# Fitting a minibinder helix to a DUF861 domain-containing protein

The starting design was a 66-residue minibinder that laid its first helix across the β-strands of its target, a DUF861 domain-containing protein from Aeromicrobium yanjiei. All structures and outcomes described here are model predictions, and none was checked by experiment.

Target sequence: MWERGGAVMVETLSLSLNENVEWTGGDPVPAERVIDGEPLFSTIRTVEQGAVTAGFWRCTPGRFQASRTGSDEVFTVIRGAGRVIADGSDAVQLAPGVVVVIRSGWSGVWEIDETIEKAFIITASS

Starting binder: MNEETGLTPEQEEAFRKIRVGIALKLLIAIFLYMKGLISEEEFEKLAEKLKKAMEEYEKARAEAAQ

A model of the two together, with the target as the first chain:
């Protein structure tokens, strides 16, 4: 059923992780969202097709507010350490191999202790 | 040598790649399920396979660590 098409997308994403992603410099997280530090982020989009965006994200240490509207995200941590804290909830610890789903409507805080690299898929929600 | 884990930096990097590889497969499975491209039954079968892969990974890593 899902054989070649899904396997090719997974292999492409996996190869990028294993063959060293070429990161550019970083953009500052907008000041109105920053709680602490000077986090810099970079995004590389490897898939932009219809309602789906996938790629890689890196962010240096800091604390900042985040929210998600109109889309859902699933991501896994490739490197780094930190946590995400949904408003009113306990922290989810981030480490390589952790998989996180963030649904539309989520709001909370990222706390990054060691530069995080993540692989993500974002899709429009209804 | 990392004294907290008992693994060399090369072993740590190799195990990290394996763990992330399994996590990427789970990420894809979750995406397919969220989009309705696989059924709940198909997702549960994939998730069980990946859980077993993670258990084997943890055993292998523990055996390598001293």

The early part of the helix was polar, with binder Glu13, Arg16 and Arg19 engaging the region around target Ile78, Arg79 and Pro96. From binder Val20 to Met34, a hydrophobic face ran over the strands and alongside a helical stretch near the target's N-terminus. Each candidate was compared with the baseline, meaning the best design up to that point.

## The two ends of the contact helix

The first candidate combined two binder swaps, Thr5 to Gly and Arg16 to Glu. Thr5 sat in a loop without a lasting target contact, while Arg16 hydrogen-bonded to the backbone of target Ile78 and rested against Pro96 and the like-charged Arg79. Predicted affinity decreased sharply, and the binder could no longer be placed reliably. An acid beside target Arg79 looks attractive on paper, but glutamate is shorter than arginine and cannot donate the same hydrogen bond. That may have mattered, although this pair did not separate the two swaps. Neither was kept.

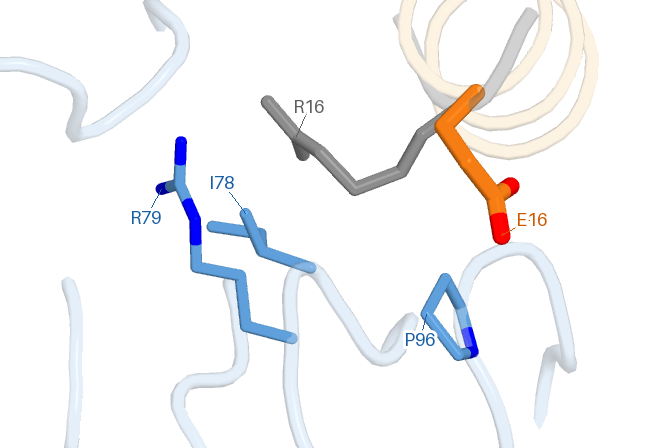
Binder Arg16 to Glu near target Ile78, Arg79 and Pro96, with the old side chain gray, the new one orange and target residues blue. The close-ups each come from a single predicted structure, whose polar contacts are dashed; the discussion ignores those that don't recur across predictions.

At the other end, binder Met34, which lay against target Asp72, was changed to Leu. Predicted binding was essentially unchanged, so Met34 stayed. The leucine only grazed target Val74, and the binder shifted, giving its Arg16 a salt bridge to target Glu19 and its Ile28 a contact with target Leu13. Those gains may have offset the local loss.

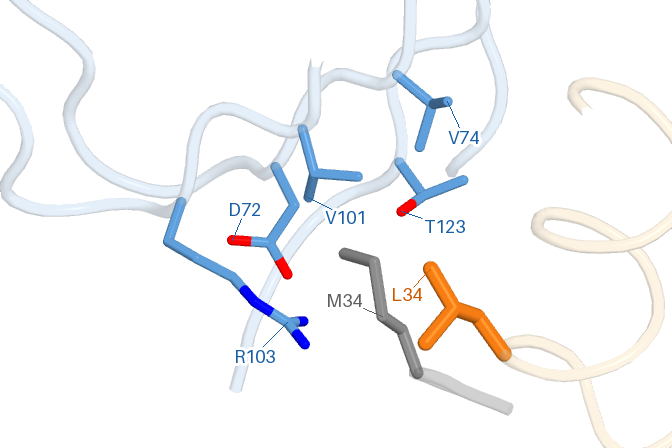
Binder Met34 to Leu, shown with target Asp72, Val74, Val101, Arg103 and Thr123.

## Along the target strand from Val74 to Arg79

Next came binder Leu27 to Gln, in the middle of the hydrophobic face, where leucine touched target Val74, Phe75, Thr76 and Ile121. The modelled interface improved, and this candidate became the baseline. Gln27 still fitted against Val74, Phe75 and Ile121, and it added hydrogen bonds to target Thr76 and the backbones of Val74 and Ala119. Burying an amide is usually costly, but here the strands offered partners that probably repaid the loss of water. Elsewhere, binder Lys17 reached target Asn18, while binder Ala23 and Ile28 lost touch with target Thr76 and Val10, respectively.

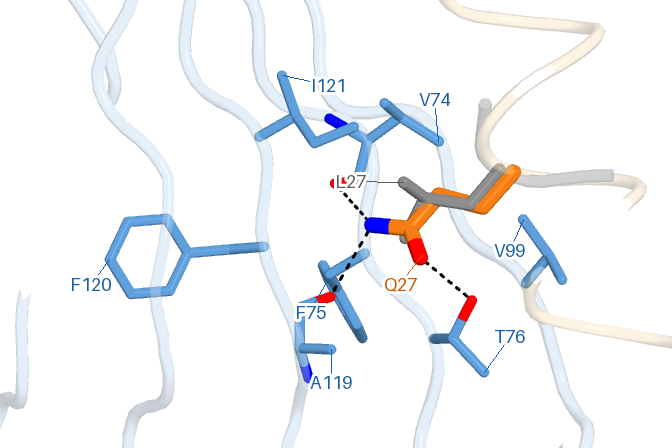
Binder Leu27 to Gln among target Val74, Phe75, Thr76, Ala119 and Ile121.

Binder Lys17 to Gly was then paired with Val20 to Ser. The lysine had leaned on target Asn18, and the valine on target Ile78 and Pro96. This pair was predicted to be very harmful and was dropped. No dependable binding arrangement emerged, so there were no new contacts to inspect. Glycine could have loosened the helix, and serine could have weakened a hydrophobic contact.

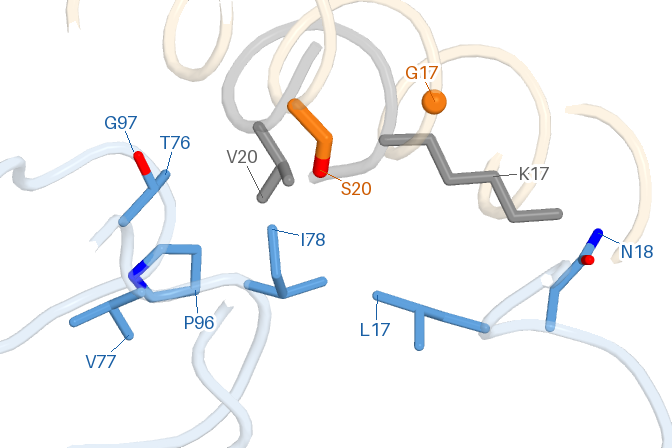
Binder Lys17 to Gly and Val20 to Ser, with target Leu17, Asn18, Ile78 and Pro96.

The following candidate carried binder Val20 to Ser alone, again replacing the side chain that met target Ile78 and Pro96. Predicted binding was greatly reduced. Serine made only glancing contact with target Leu17 and Ile78, suggesting that a small polar group could not cover this nonpolar patch. This swap was enough for a large loss without any change to binder Lys17, and valine stayed.

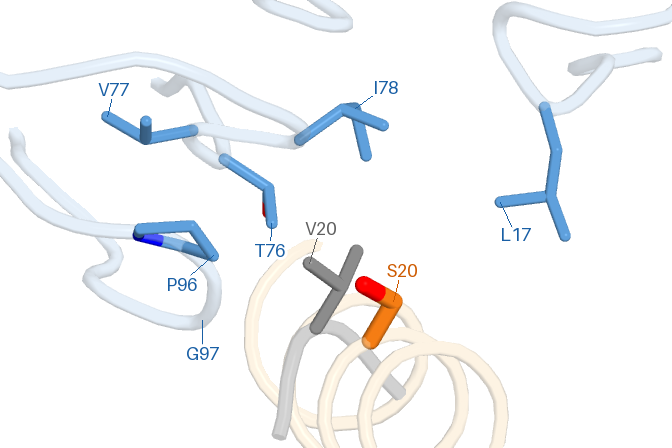
Binder Val20 to Ser beside target Leu17, Ile78 and Pro96.

Binder Arg16 to Lys kept the positive charge but changed the group carrying it. In this baseline, arginine hydrogen-bonded to the backbones of target Leu17 and Ile78 and lay against Arg79 and Pro96. The swap was expected to reduce affinity and was set aside. Lysine retained only the Pro96 contact, so arginine's reach and broad hydrogen-bonding head probably counted for more than its charge.

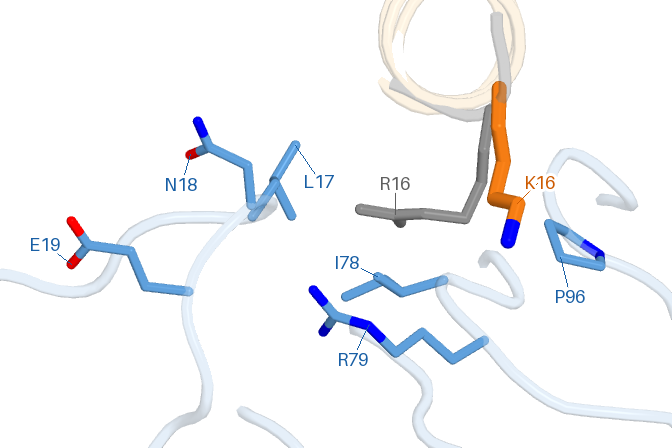
Binder Arg16 to Lys, shown with target Leu17, Ile78, Arg79 and Pro96.

Another candidate joined binder Ala23 to Gly with Tyr33 to Leu. Ala23 touched target Gly97, whereas Tyr33 had no regular partner on the target. Predicted affinity increased, and both swaps entered the baseline alongside Gln27. The backbone of Gly23 hydrogen-bonded to target Thr76, while Leu33 remained out of steady contact. Binder Ile28 and Phe31 both reached target Leu13, binder Arg19 moved its hydrogen bond from the backbone of target Pro96 to that of Gly97, and binder Lys17 let go of target Asn18. Glycine normally costs helix stability, but removing the methyl group may have allowed a closer approach. Neither swap was tested alone, so the credit could not be divided.

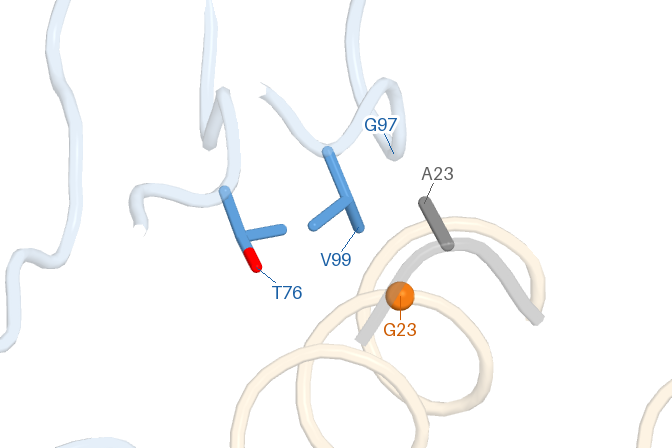
Binder Ala23 to Gly opposite target Thr76, Gly97 and Val99.

## The rim of the interface

In the loop after the helix, binder Leu37, which rested on target Trp2, was swapped to Val. The change was predicted to be harmless but brought no gain, and the baseline stood. Valine made no persistent target contact, and binder Phe31 and Leu32 lost their respective contacts with target Leu13 and Val10. These peripheral interactions apparently contributed little.

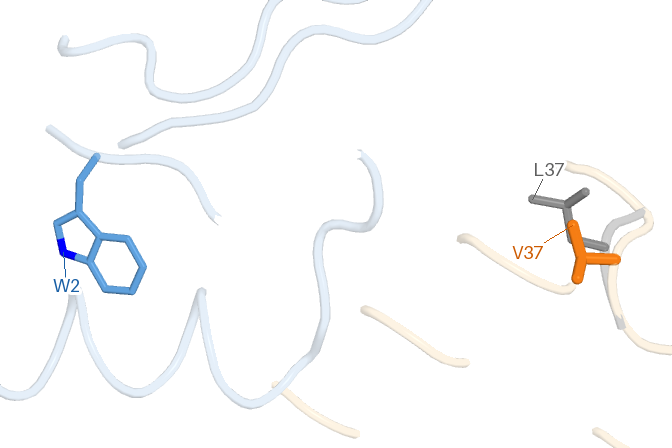
Binder Leu37 to Val next to target Trp2.

Binder Met1 to Val and Lys17 to Leu altered two residues that had no consistent target contact in this baseline. The modelled interface deteriorated badly, and both swaps were discarded. Val1 stayed clear of the target, and the new leucine just brushed the target's own Leu17. Binder Arg19 left target Gly97 for the Pro96 backbone, and binder Ile28 lost target Leu13. These modest changes did not explain so large a drop.

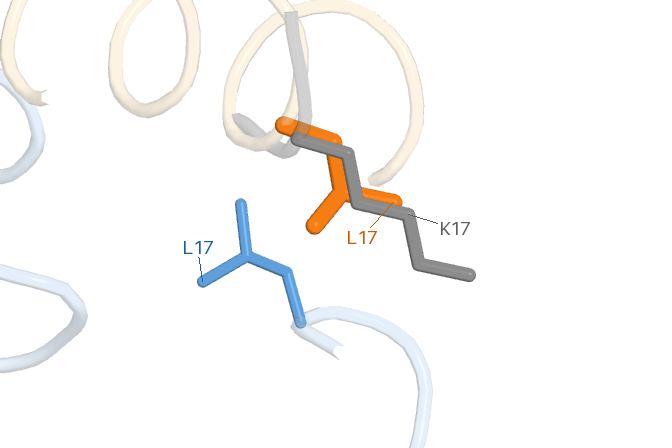
Binder Lys17 to Leu near the target's Leu17.

With binder Leu37 to Thr, a small polar residue replaced the leucine lying on target Trp2. Predicted affinity stayed about level, and Leu37 was retained. Threonine lightly touched target Trp2 and Glu3. Together with the valine result, this suggested a tolerant position.

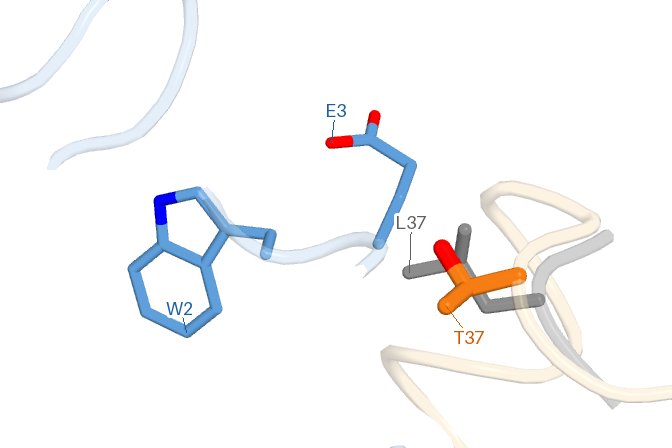
Binder Leu37 to Thr beside target Trp2 and Glu3.

## The helix face and the N-terminal loop

Binder Arg16 to Tyr was combined with Gln27 to Leu, a return to the starting residue. Arg16 had bonded to the target Ile78 backbone beside Arg79 and Pro96, and Gln27 to target Val74, Thr76 and Ala119. Predicted binding was strongly reduced, leaving the baseline in place. Tyrosine kept the Ile78 hydrogen bond and the neighboring packing, but Leu27 filled its site without any of glutamine's hydrogen bonds. Binder Glu13 also lost its salt bridge to target Arg79, and binder Arg19 moved from target Gly97 to Pro96. The earlier single swap at position 27 made leucine a likely contributor, while tyrosine's share remained unknown.

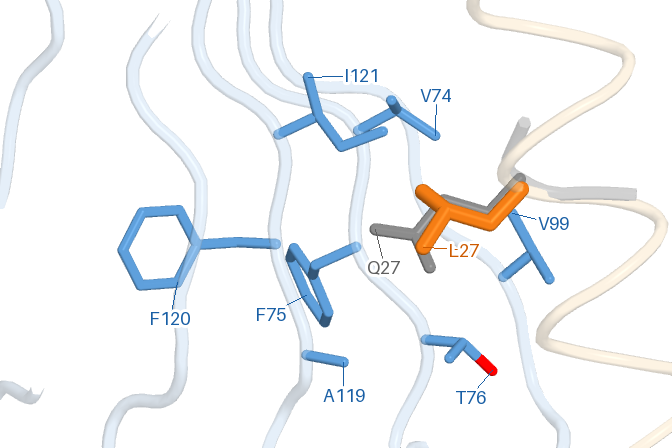
Binder Gln27 to Leu among target Val74, Phe75, Thr76, Ala119 and Ile121.

Binder Thr5 to Gly was then tried alone, in the loop where threonine had no stable hold on the target. The modelled interface was about as good as before, and the swap was not adopted. Glycine found no target partner either. Although the baseline had changed since the first candidate, this pointed to Arg16 to Glu as the likelier cause of that loss.

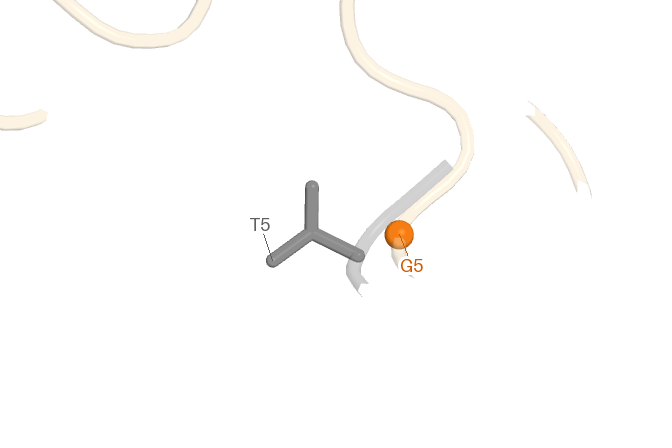
Binder Thr5 to Gly, with no target residue near enough to be drawn.

Binder Ile30 to Gly removed a side chain that sat against target Val74 and Val101. Predicted affinity decreased steeply, so isoleucine stayed. Glycine scarcely reached Val74, and binder Arg19 and Leu24 lost their respective contacts with target Gly97 and Leu17. New contacts from binder Met34 to target Glu73 and Val101 did not compensate. The swap probably uncovered a hydrophobic patch and may also have made the helix more flexible.

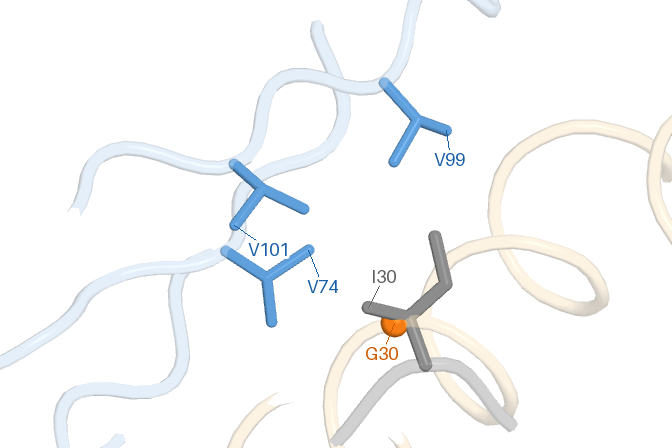
Binder Ile30 to Gly over target Val74, Val99 and Val101.

## Around the target's Pro96 and Gly97

Binder Gly23 to Asn came with Leu24 to Met. Gly23 had bonded through its backbone to target Thr76, and Leu24 touched target Leu17 and Thr76. The pair was predicted to be harmful and was not carried forward. Methionine kept leucine's partners. Asn23 lost the Thr76 bond, instead bonding to the target Gly97 backbone and touching Val99, while binder Arg19 and Leu26 lost their contacts with those same two residues. The larger side chain at position 23 may have displaced its neighbors, though a cost from methionine could not be excluded.

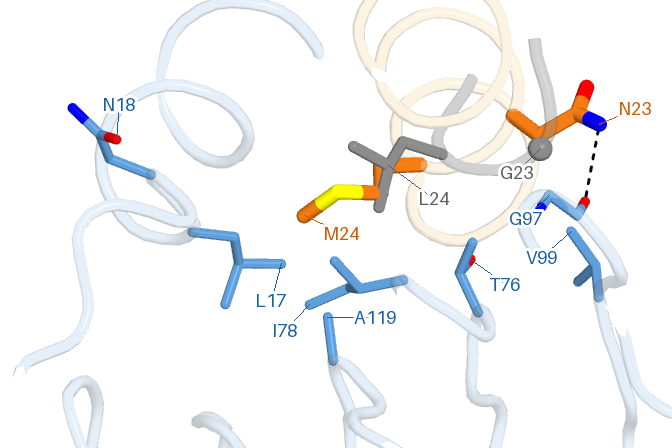
Binder Gly23 to Asn and Leu24 to Met, with target Leu17, Thr76, Gly97 and Val99.

Binder Arg16 to Gln put a neutral amide where arginine had bonded to the target Ile78 backbone and lain against Arg79 and Pro96. The modelled interface deteriorated, and arginine was kept. Glutamine touched only Pro96. The salt bridge from binder Glu13 to target Arg79 disappeared, as did contacts from binder Phe31 and Leu32 to target Leu13 and Val10. Relieving the like-charge pairing seemed to be worth less than the interactions given up.

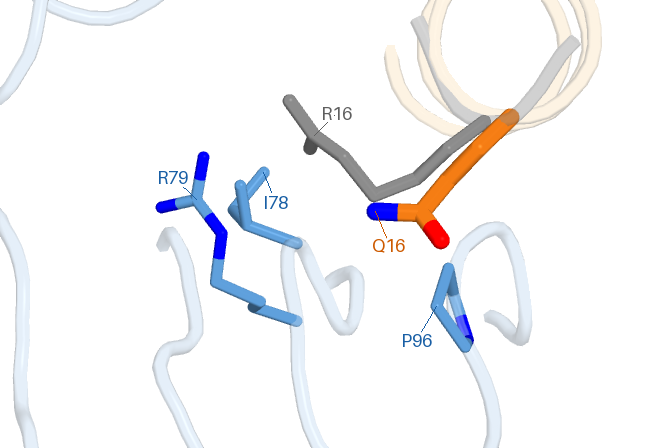
Binder Arg16 to Gln near target Ile78, Arg79 and Pro96.

Binder Arg16 to Glu was also tried with Leu37 to Ser, replacing the arginine at target Ile78, Arg79 and Pro96 and the leucine at target Trp2. This combination was expected to reduce affinity and was rejected. Glu16 touched only Pro96 and formed no salt bridge with Arg79, while Ser37 had no lasting partner. Binder Glu13 lost its salt bridge, and binder Arg19 lost target Gly97. Since position 37 had tolerated other small residues, glutamate was the more probable cause.

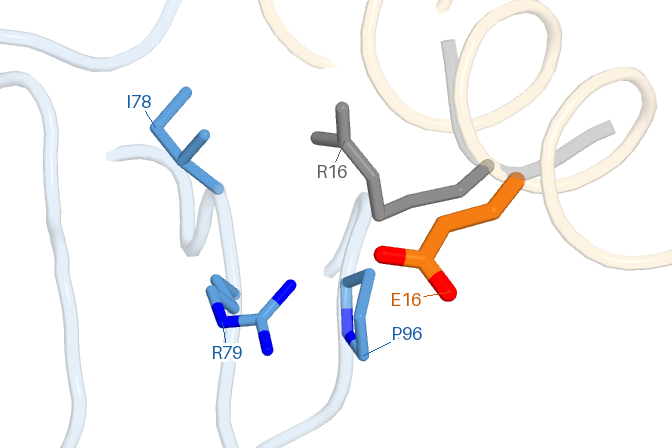
Binder Arg16 to Glu, shown with target Ile78, Arg79 and Pro96.

## The interface as a whole

The best design carried Ala23 to Gly, Leu27 to Gln and Tyr33 to Leu. Its predicted binding was greatly improved over the start, and its interface was modelled with confidence.

Final binder: MNEETGLTPEQEEAFRKIRVGIGLKLQIAIFLLMKGLISEEEFEKLAEKLKKAMEEYEKARAEAAQ

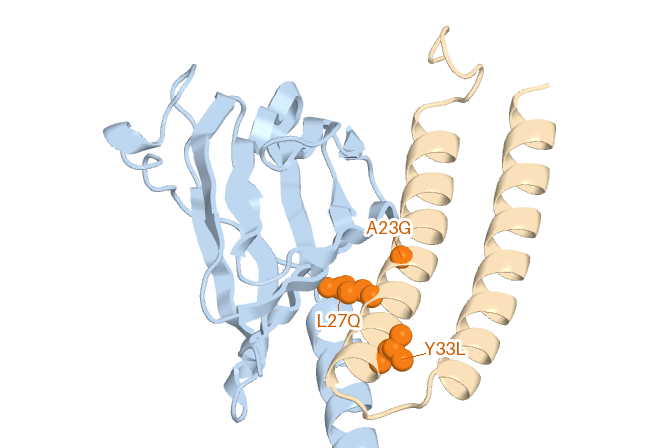
The whole final complex, with the target pale blue, the binder pale orange and the side chains that differ from the start as orange spheres.

For this target, the predictions favored a largely hydrophobic helix face with a polar center. Binder Gln27 supplied hydrogen bonds to target Val74, Thr76 and Ala119, and it was the only swap predicted to be helpful on its own. On either side, branched hydrophobic residues suited binder position 20, against target Ile78 and Pro96, and position 30, against target Val74 and Val101. Glycine appeared to fit binder position 23 opposite target Thr76, though that evidence came only from paired swaps.

At binder position 16, the models preferred arginine, which reached the target Ile78 backbone while binder Glu13 paired with target Arg79. They argued against replacing it with Lys, Gln or Glu on charge grounds alone, against cutting back Val20 or Ile30, and more tentatively against adding bulk at position 23. Binder positions 5, 34 and 37 tolerated the single swaps tried, but the loss with Val1 and Leu17 together warned against assuming that every binder residue outside the interface is free to change.